# Changes to an antibody Fv against RuvX

The target was the Holliday junction resolvase RuvX from Bacillota.

Target sequence: MSRAMGLDVGTKTIGIAFSDPTYLIAQAHSTLKRTQLSQDLAAVERLIQEQDVREIVIGLPKHMNNQLSDSARRAQSFGAELRKKGYSIEYQDERLSTKSASQVLMKTGVRRENRKKHVDAVAATFILQQWLDRRSKQQ

Starting heavy and light chains, each numbered sequentially: VH: QVQLQESGPGLVAPSQSLSITCTVSGFYLFIAIMNWVRQPPGKGLEWLGMIYLDTMLSYNSALKSRLSISKDNSKSQVFLKMNSLHTDDTARYYCARQDFTYLKYWGQGTTLTVSS VL: DIVLTQSPASLSASVGETVTITCRASGNVRYSLAWYQQKQGKSPQLLVYYIDKLADGVPSRFSGSGSGTQYSLKINSLQPDDFGSYYCQHASQYPWTFGGGTKLEIK

Predicted complex (target, then binder):
């Protein structure tokens, strides 16, 4: 059973979500604390193997004028390293998904110091869910 | 410890509206996928709908015009509202937490009787 | 909507027998088929997910199988505690649906 993986690649953390095997729904999994690139990639690879991931979707936070931000370049660099390892990488525009994740968490009563852990995993969920929804309409 | 508990009015007259509450604990409701399922007496299970991330909703096709699912994350509560009740809506109503594509945790259910 | 047709609707068997319940789908459900057990007066409980994965605490005498549109739940060495109703459920697309159920009675 293969799944899709959603990644929200930040400077200090990576948010992680997975789909079900029929590519219907994305669900938040975890937030990875970043250390060094090689260790970050190895941790993501372990999850890919554990969940039998076939498709990897990385959020691409462009500026509203469609220009690449520093965050978008970071995401592309991480994706390029995974692609070198033979993984299938797709990018999903996340300009609205990150805002939605932050707004949802601010309403929940989660303590401020813990919000960052949840924001990234929820953002990854929105990234992946948007990709799943678009895929189902396009075939 | 994951817990789900349904509560509702028990007895309601036809044509009135139903509101059932599912109160949860042991997990963060805001990122949980919550479902409603009912079971008429002596009959099988009928999926009613789901809510996820306050923005993703799906409903049973036959009942969609009469159903509304909402939640209050600060109170850890999920709500099922159904309008224009019929005697055929008599059932035990369950809330359940979805894990990917299956219903892993179920409440005890609450019985609704629709009778004049 | 995908329709699930369970058979038989009811089944009587003796302790120690092996029984098989079937679930036919009107469309391909791929990996997203689950089985639930409901004992009388209780809530449903997850028994099998992803066709053949046992939920925590489920004895190995239960097994799921199938592909495409044809699925089965097999119970080896039937025990008295296995008495109850069994439902298949698909989640390959919304809306979700359950099969009509199979009532398993012990002779």
């Amino acid at each position: 059973m293969s799944r899709a993986m959603g990644l929200d690649v930040g400077t200090k953390t990576i948010g992680i979500a997975f789909s079900d095997p029929t590519y219907l729904i994305a669900q938040a999994h975890s937030t990875l604390k970043r250390t060094q690139l090689s260790q970050d990639l190895a941790a993501v690879e372990r999850l890919i193997q554990e969940q039998d991931v076939r498709e990897i979707v990385i959020g691409l936070p462009k500026h509203m004028n469609n220009q690449l931000s520093d965050s978008a370049r970071r995401a592309q660099s991480f994706g390029a390293e995974l692609r070198k390892k033979g993984y299938s990488i797709e990018y999903q525009d996340e300009r609205l998904s990150t805002k939605s994740a932050s707004q949802v968490l601010m309403k929940t009563g989660v303590r401020r110091e813990n919000r960052k852990k949840h924001v990234d995993a929820v953002a990854a969920t929105f990234i992946l869910q948007q990709w799943l929804d678009r895929r189902s309409k396009q075939q | 410890q994951v817990q789900l508990q349904e509560s509702g009015p028990g007895l309601v007259a036809p044509s009135q509206s139903l509101s059932i509450t599912c109160t949860v604990s042991g997990f963060y409701l805001f990122i949980a996928i919550m479902n409603w399922v009912r079971q008429p007496p002596g009959k099988g299970l009928e999926w009613l709908g789901m809510i996820y991330l306050d923005t993703m909703l799906s409903y049973n096709s036959a009942l969609k015009s009469r159903l509304s699912i909402s939640k209050d994350n600060s109170k850890s509560q999920v709500f099922l509202k159904m309008n224009s009740l019929h005697t055929d809506d008599t059932a035990r109503y369950y809330c359940a937490r979805q894990d990917f594509t299956y219903l892993k945790y179920w409440g005890q259910g609450t019985t609704l009787t629709v009778s004049s | 909507d995908i329709v699930l047709t369970q058979s038989p609707a009811s089944l009587s068997a003796s302790v120690g027998e092996t029984v098989t319940i079937t679930c036919r789908a009107s469309g391909n459900v791929r990996y997203s088929l689950a089985w639930y057990q409901q004992k009388q007066g209780k809530s449903p409980q997850l028994l099998v997910y992803y066709i053949d994965k046992l939920a925590d605490g489920v004895p190995s005498r239960f097994s799921g199988s199938g592909s495409g549109t044809q699925y089965s739940l097999k119970i080896n060495s039937l025990q008295p505690d296995d008495f109850g109703s069994y439902y298949c459920q698909h989640a390959s697309q919304y809306p979700w649906t359950f099969g009509g159920g199979t009532k398993l009675e012990i002779k």

All structures and shifts in binding described here were computed, not measured.

## Heavy Leu53→Tyr and Phe100→Tyr

In CDR-H2, Leu53 rested against target Phe126. In CDR-H3, Phe100 lay across target Phe18, Ser19, Asp20 and Gln27, with a backbone hydrogen bond to Gln27.

The pair was expected to enhance affinity and became the incumbent. Tyr100 kept the same contacts, while Tyr53 added target Val122, although heavy Tyr52 left target Thr125. The larger side chain at 53 probably covered more of that hydrophobic helix face, but neither change was tested alone.

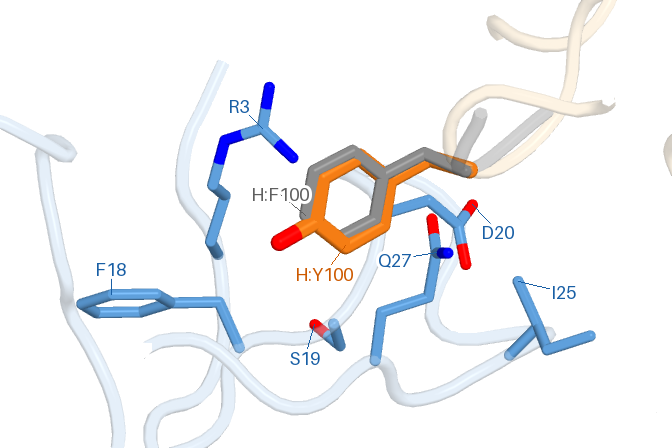
Heavy Phe100→Tyr near target Phe18, Asp20 and Gln27, with the old side chain gray, the new one orange and target residues blue. Each close-up shows one of several predicted models, with close polar atoms joined by dashes; a bond that most other predictions lack is treated as absent in the text.

## Heavy Phe30→Lys and Met56→Leu

Phe30 of CDR-H1 sat on target Leu105, Thr108 and Val110, and Met56 of CDR-H2 reached target Gln129.

This candidate ranked far lower and was dropped. Lys30 met only target Val104, Leu56 made no lasting contact, and heavy Tyr28 and Asn73 lost target His118 and Thr108, respectively. A charged side chain probably suited the largely nonpolar patch poorly.

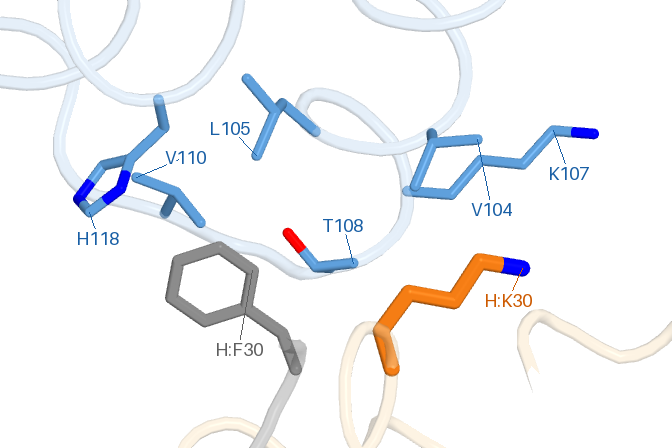
Heavy Phe30→Lys near target Val104, Leu105, Thr108 and Val110.

## Heavy Tyr52→Ile and Asp99→Phe, light Tyr31→Leu

Heavy Tyr52 touched target Ile25 and hydrogen-bonded to the backbone of Ala26, while Asp99 grazed target Gln27. Light Tyr31, in CDR-L1, contacted target Met1 and Thr22.

The predicted effect was negative, so the incumbent stayed. Ile52 only brushed target Ala26, and heavy Ile33 lost target Gln27. Phe99 remained peripheral, and light Leu31 met target Met1 and Pro21. The lost hydrogen bond, which an isoleucine side chain cannot make, was a plausible cause.

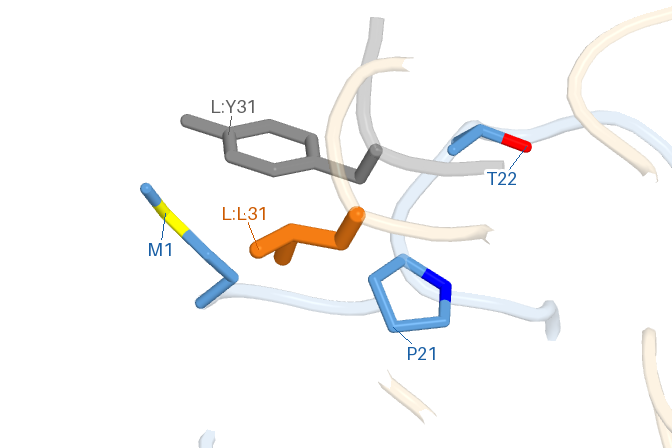
Light Tyr31→Leu beside target Met1, Pro21 and Thr22.

## Heavy Ile33→Glu and Tyr52→Glu, light Tyr50→His

Heavy Ile33 and Tyr52 shared target Ile25, with Ile33 also touching Gln27 and Tyr52 bonding to Ala26. Light Tyr50, in CDR-L2, covered target Met1 and Pro21.

These changes were predicted to diminish binding sharply and were discarded. The complex could not be modelled reliably, so its contacts were unknown. Placing carboxylates against the nonpolar target Ile25 may have been costly.

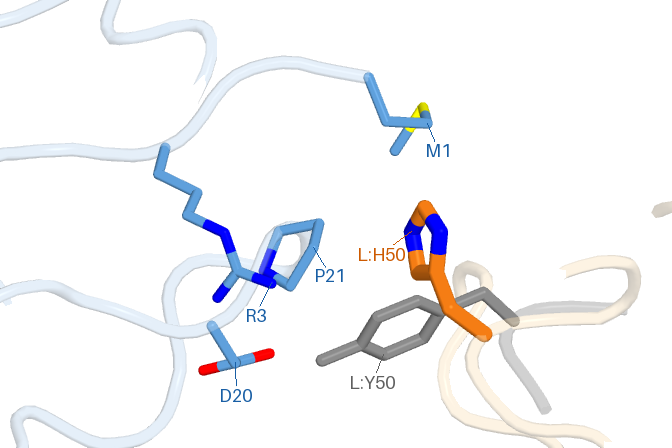
Light Tyr50→His with target Met1, Arg3, Asp20 and Pro21.

## Heavy Asp99→Glu, light Tyr94→Phe and Trp96→Phe

Heavy Asp99 lay at the fringe of target Gln27. In CDR-L3, Tyr94 leaned on target Leu24, which Trp96 only skimmed.

The candidate ranked higher and replaced the incumbent. Both phenylalanines packed against target Leu24, while Glu99 stayed marginal. Wholly nonpolar rings may have fitted this loop leucine better, though the gain belonged to the changes as a set.

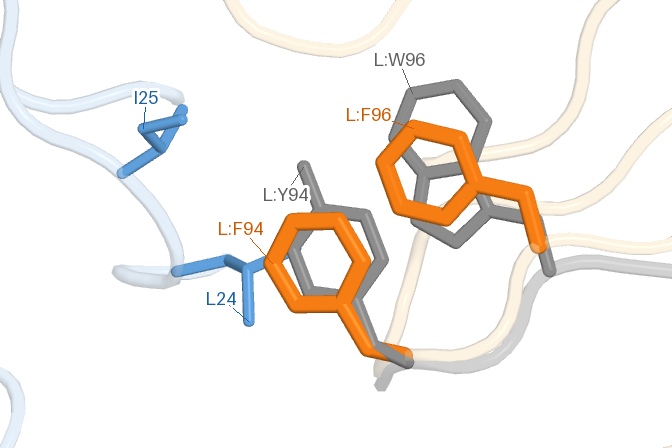
Light Tyr94→Phe and Trp96→Phe beside target Leu24 and Ile25.

## Heavy Ile33→Leu and Glu99→Asn, light Tyr50→Phe

Heavy Ile33 contacted target Ile25 and Gln27, and Glu99 hardly reached Gln27. Light Tyr50 lay on target Met1 and Pro21.

Predicted binding was essentially unchanged, and the incumbent was retained. Asn99 gained a hydrogen bond to target Gln27, but Leu33 lost that residue and heavy Tyr52 lost target Ile25. Light Phe50 preserved the packing. Gains and losses may have cancelled.

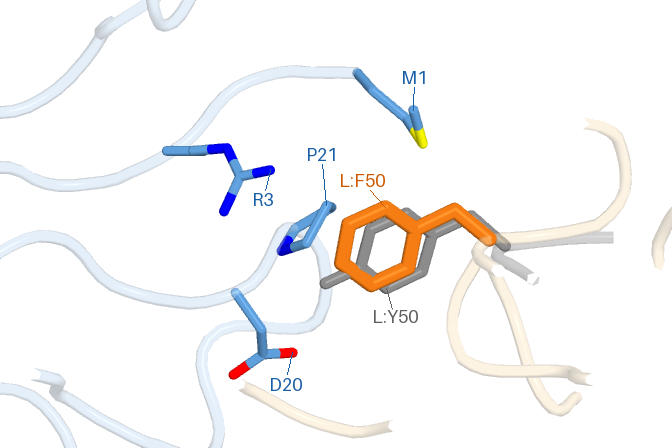
Light Tyr50→Phe near target Met1, Arg3 and Pro21.

## Heavy Ile31→Leu, light Ala91→Gly and Gln93→Arg

All three sat at the interface margin: heavy Ile31 near target Gln27, His118 and Val122, light Ala91 near target Thr22 and Leu24, and light Gln93 near Leu24.

The combination was predicted to boost binding and became the incumbent. Leu31 settled against target His118, and heavy Tyr28 gained a hydrogen bond to target Asn114. The new light residues stayed peripheral, suggesting, without proving, that a better-seated CDR-H1 was responsible.

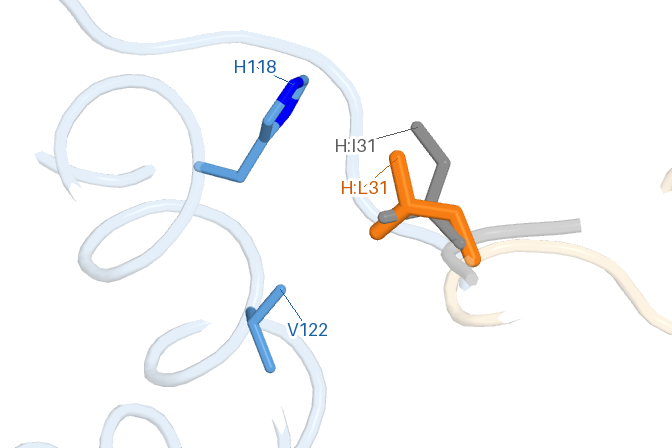
Heavy Ile31→Leu beside target His118 and Val122.

## Heavy Tyr53→Leu, light Val29→Ile and Ser92→Val

Heavy Tyr53 spanned target Val122 and Phe126. Light Val29 and Ser92 were just within reach of target Thr22, and Ser92 also of Leu24.

This set was expected to hurt and was not kept. Leu53 held target Phe126 but lost Val122, while the light positions still contributed little contact. That supported the idea that tyrosine's reach mattered at heavy 53.

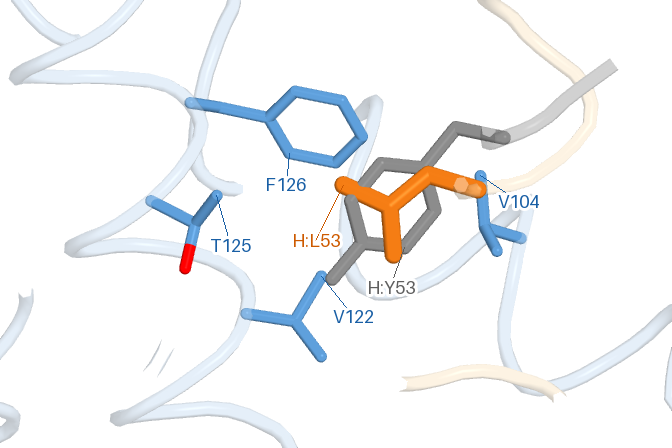
Heavy Tyr53→Leu near target Val122, Thr125 and Phe126.

## Heavy Tyr28→Gly and Tyr52→Trp, light Tyr31→Met

Heavy Tyr28 packed against target Asn114 and His118 and hydrogen-bonded to Asn114. Heavy Tyr52 held target Ile25 and Ala26, and light Tyr31 covered target Met1 and Pro21.

A large drop in affinity was predicted, and the incumbent stood. Gly28 made no stable contact, Trp52 traded its predecessor's partners for target Thr125, and light Met31 kept only Met1. Light Phe94 gained target Ile25, but heavy Leu31, Tyr53 and Met56 each lost a partner. Removing one ring and enlarging another probably unsettled the heavy loops.

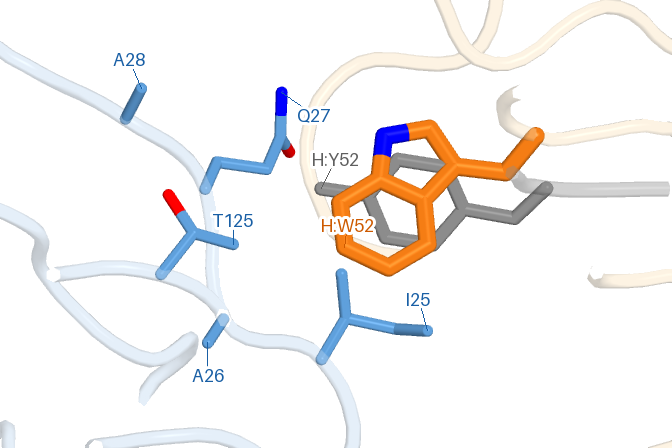
Heavy Tyr52→Trp near target Ile25, Ala26 and Thr125.

## Heavy Tyr53→Phe, light Ser32→Leu and Phe94→Tyr

Heavy Tyr53 contacted target Val122 and Phe126. Light Ser32 hydrogen-bonded to target Thr22, and Phe94 rested on target Leu24.

The predicted effect was strongly negative, and nothing was carried forward. Phe53 kept its partners and added target Thr125. Leu32, lacking a hydroxyl, merely packed on target Thr22, and Tyr94 moved to target Ile25. Heavy Tyr28 also lost its bond to target Asn114. The missing hydrogen bonds and the departure from Leu24 seemed the likelier costs.

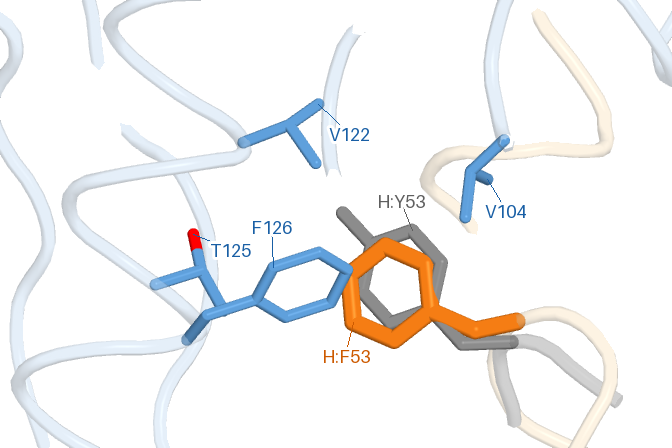
Heavy Tyr53→Phe with target Val104, Val122, Thr125 and Phe126.

## Heavy Phe30→Met, Gln98→Arg and Tyr100→Phe

Phe30 covered target Leu105, Thr108 and Val110, and Gln98 grazed target Ile25 and Gln27. Tyr100 lay over target Phe18 through Asp20 and bonded to Gln27 through its backbone.

The candidate ranked much lower and was set aside. Met30 touched target Val104 and Thr108 but missed Leu105 and Val110. Phe100 preserved its contacts, Arg98 barely met the target, and heavy Tyr53 gained target Val104. Losing the ring at 30 was again a suspect, as was the added charge at 98.

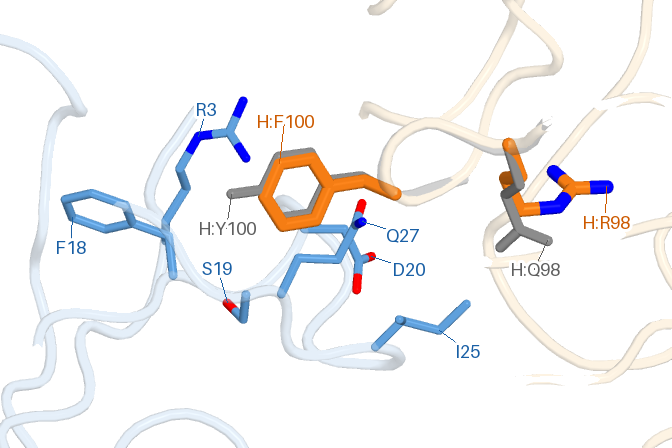
Heavy Tyr100→Phe and Gln98→Arg near target Phe18, Asp20, Ile25 and Gln27.

## Heavy Tyr28→Leu and Tyr100→Phe, light Ser92→Tyr

Heavy Tyr28 engaged target Asn114 and His118, and Tyr100 covered target Phe18 through Asp20 and Gln27. Light Ser92 skirted target Thr22 and Leu24.

These changes were expected neither to help nor to hurt, and the incumbent remained. Leu28 kept only target His118, while Phe100 matched tyrosine's contacts. Light Tyr92 and Tyr31 gained target Thr22 as light Arg30 lost it, and light Tyr50 lost target Arg3. Neither the hydroxyl at heavy 100 nor the Asn114 bond appeared essential, though new packing may have compensated.

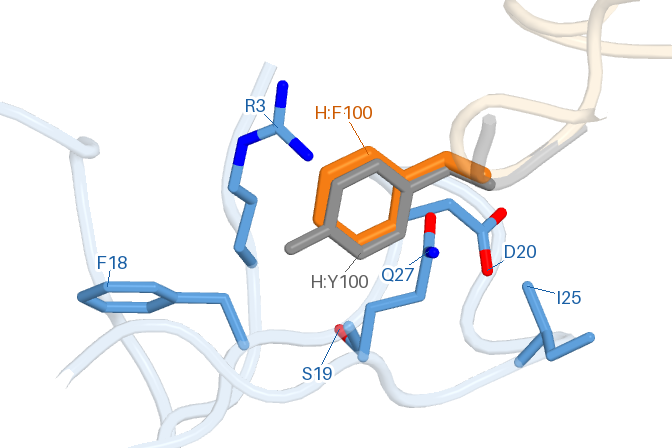
Heavy Tyr100→Phe against target Phe18, Ser19, Asp20 and Gln27.

## Heavy Ile33→Leu, light Ser92→Val

Heavy Ile33 touched target Ile25 and Gln27, while light Ser92 hovered near target Thr22 and Leu24.

The candidate ranked about level with the incumbent and was not adopted. Leu33 kept both partners, and Val92 packed on target Thr22. Light Phe94 gained target Ile25, whereas light Tyr50 lost target Arg3. The two leucine isomers seemed interchangeable at heavy 33.

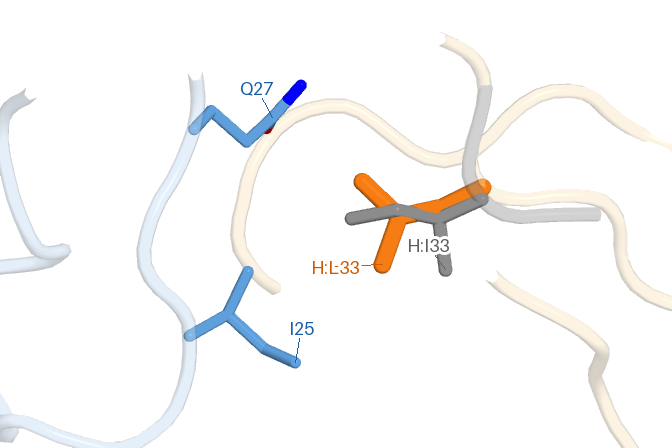
Heavy Ile33→Leu beside target Ile25 and Gln27.

## Heavy Leu31→Trp and Tyr100→Gly, light Tyr31→Asp

Heavy Leu31 touched target His118, and Tyr100 held target Phe18 through Asp20 and Gln27. Light Tyr31 lay against target Met1 and Pro21.

The set was expected to reduce affinity and was rejected. Gly100 and light Asp31 made only glancing contact, heavy Tyr28 lost its His118 packing and Asn114 bond on the target, and light Arg30 came near the like-charged target Arg135. Trp31 added target Ala28 and Val122, apparently too little to offset the missing tyrosines.

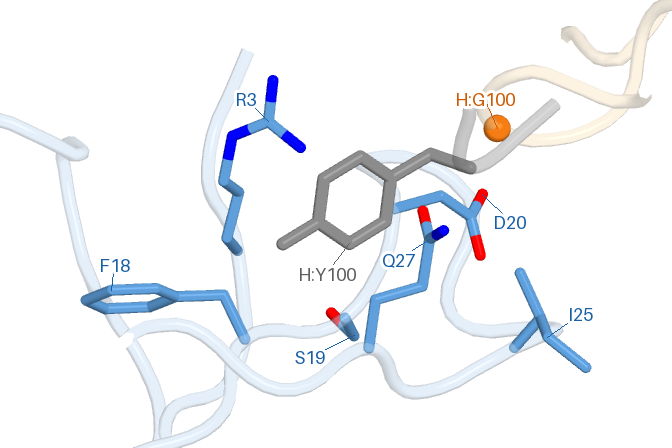
Heavy Tyr100→Gly near target Phe18, Asp20, Ile25 and Gln27.

## Heavy Ile33→Phe and Tyr100→Arg, light Tyr50→Glu

Heavy Ile33 met target Ile25 and Gln27, and Tyr100 spanned target Phe18 through Asp20 and Gln27. Light Tyr50 contacted target Met1, Arg3 and Pro21, hydrogen-bonding to Arg3.

Binding was predicted to diminish greatly, leaving the incumbent in place. Arg100 kept target Asp20 and the Gln27 backbone bond but lost Phe18 and Ser19 and approached target Arg3, probably causing repulsion. Light Glu50 touched only target Pro21, forming no salt bridge. Phe33 kept its partners, although heavy Tyr52 slid from target Ile25 to Thr125.

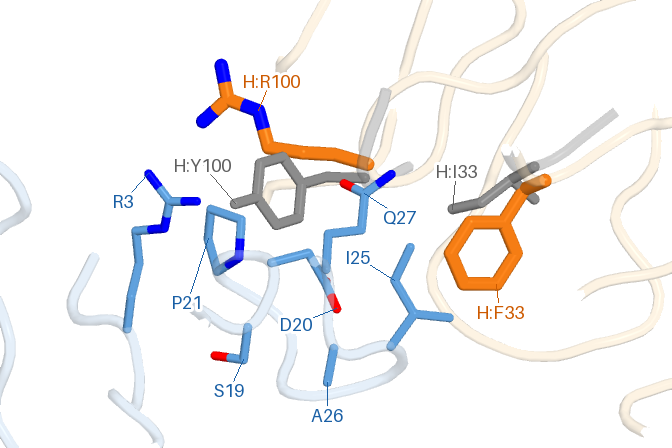
Heavy Tyr100→Arg and Ile33→Phe with target Arg3, Asp20, Ile25 and Gln27.

## Heavy Ile33→Met and Tyr100→Val

Ile33 rested on target Ile25 and Gln27. Tyr100 covered target Phe18 through Asp20 and made its backbone bond to Gln27.

The pair was expected to hurt considerably and was dropped. Met33 preserved its contacts, but Val100 retained only target Asp20, and contacts with target Arg3, Thr108 and His118 faded elsewhere. Valine was probably too short to replace the ring, though the contacts did not fully explain why this fared worse than the glycine candidate.

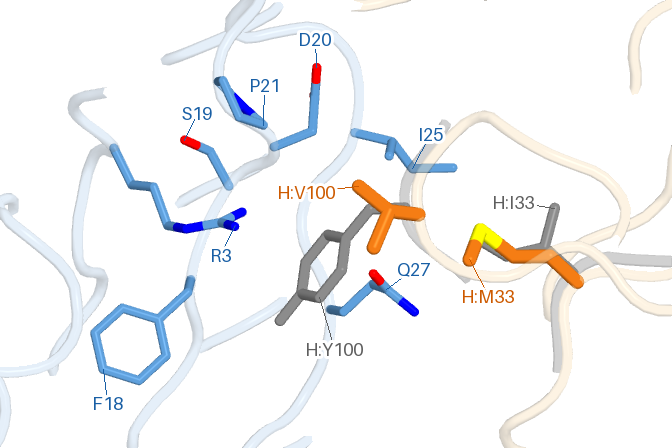
Heavy Tyr100→Val and Ile33→Met near target Phe18, Asp20, Ile25 and Gln27.

## The final design

The best design carried heavy Ile31→Leu, Leu53→Tyr, Asp99→Glu and Phe100→Tyr, with light Ala91→Gly, Gln93→Arg, Tyr94→Phe and Trp96→Phe. It ranked far higher than the start, with a confidently modelled interface.

Final sequence: VH: QVQLQESGPGLVAPSQSLSITCTVSGFYLFLAIMNWVRQPPGKGLEWLGMIYYDTMLSYNSALKSRLSISKDNSKSQVFLKMNSLHTDDTARYYCARQEYTYLKYWGQGTTLTVSS VL: DIVLTQSPASLSASVGETVTITCRASGNVRYSLAWYQQKQGKSPQLLVYYIDKLADGVPSRFSGSGSGTQYSLKINSLQPDDFGSYYCQHGSRFPFTFGGGTKLEIK

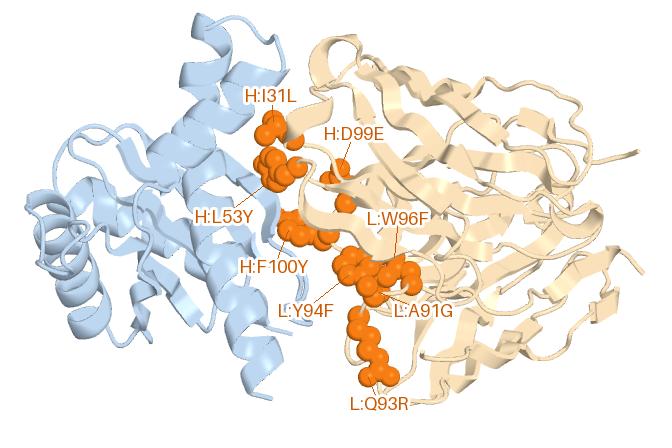
The final complex, with the target pale blue, the binder pale orange and side chains differing from the start as orange spheres.

## What the predictions favored

Because changes came in groups, these preferences were inferred. On the heavy chain, the predictions favored aromatic coverage: Tyr or Phe at 100 over target Phe18 through Asp20 and Gln27, Phe30 on target Leu105 and Val110, and Tyr53 across target Val122 and Phe126. Tyr52 suited the target Ala26 backbone, Ile or Leu at 33 suited target Ile25, and Leu31 with Tyr or Leu at 28 suited target His118.

On the light chain, they favored Phe94 and Phe96 around target Leu24, Ser32 bonding to target Thr22, and rings at 31 and 50 over target Met1 and Pro21.

They disfavored small replacements for the ring at heavy 100, any tested replacement of heavy Phe30 or Tyr52, charges on nonpolar patches, and a positive side chain near target Arg3.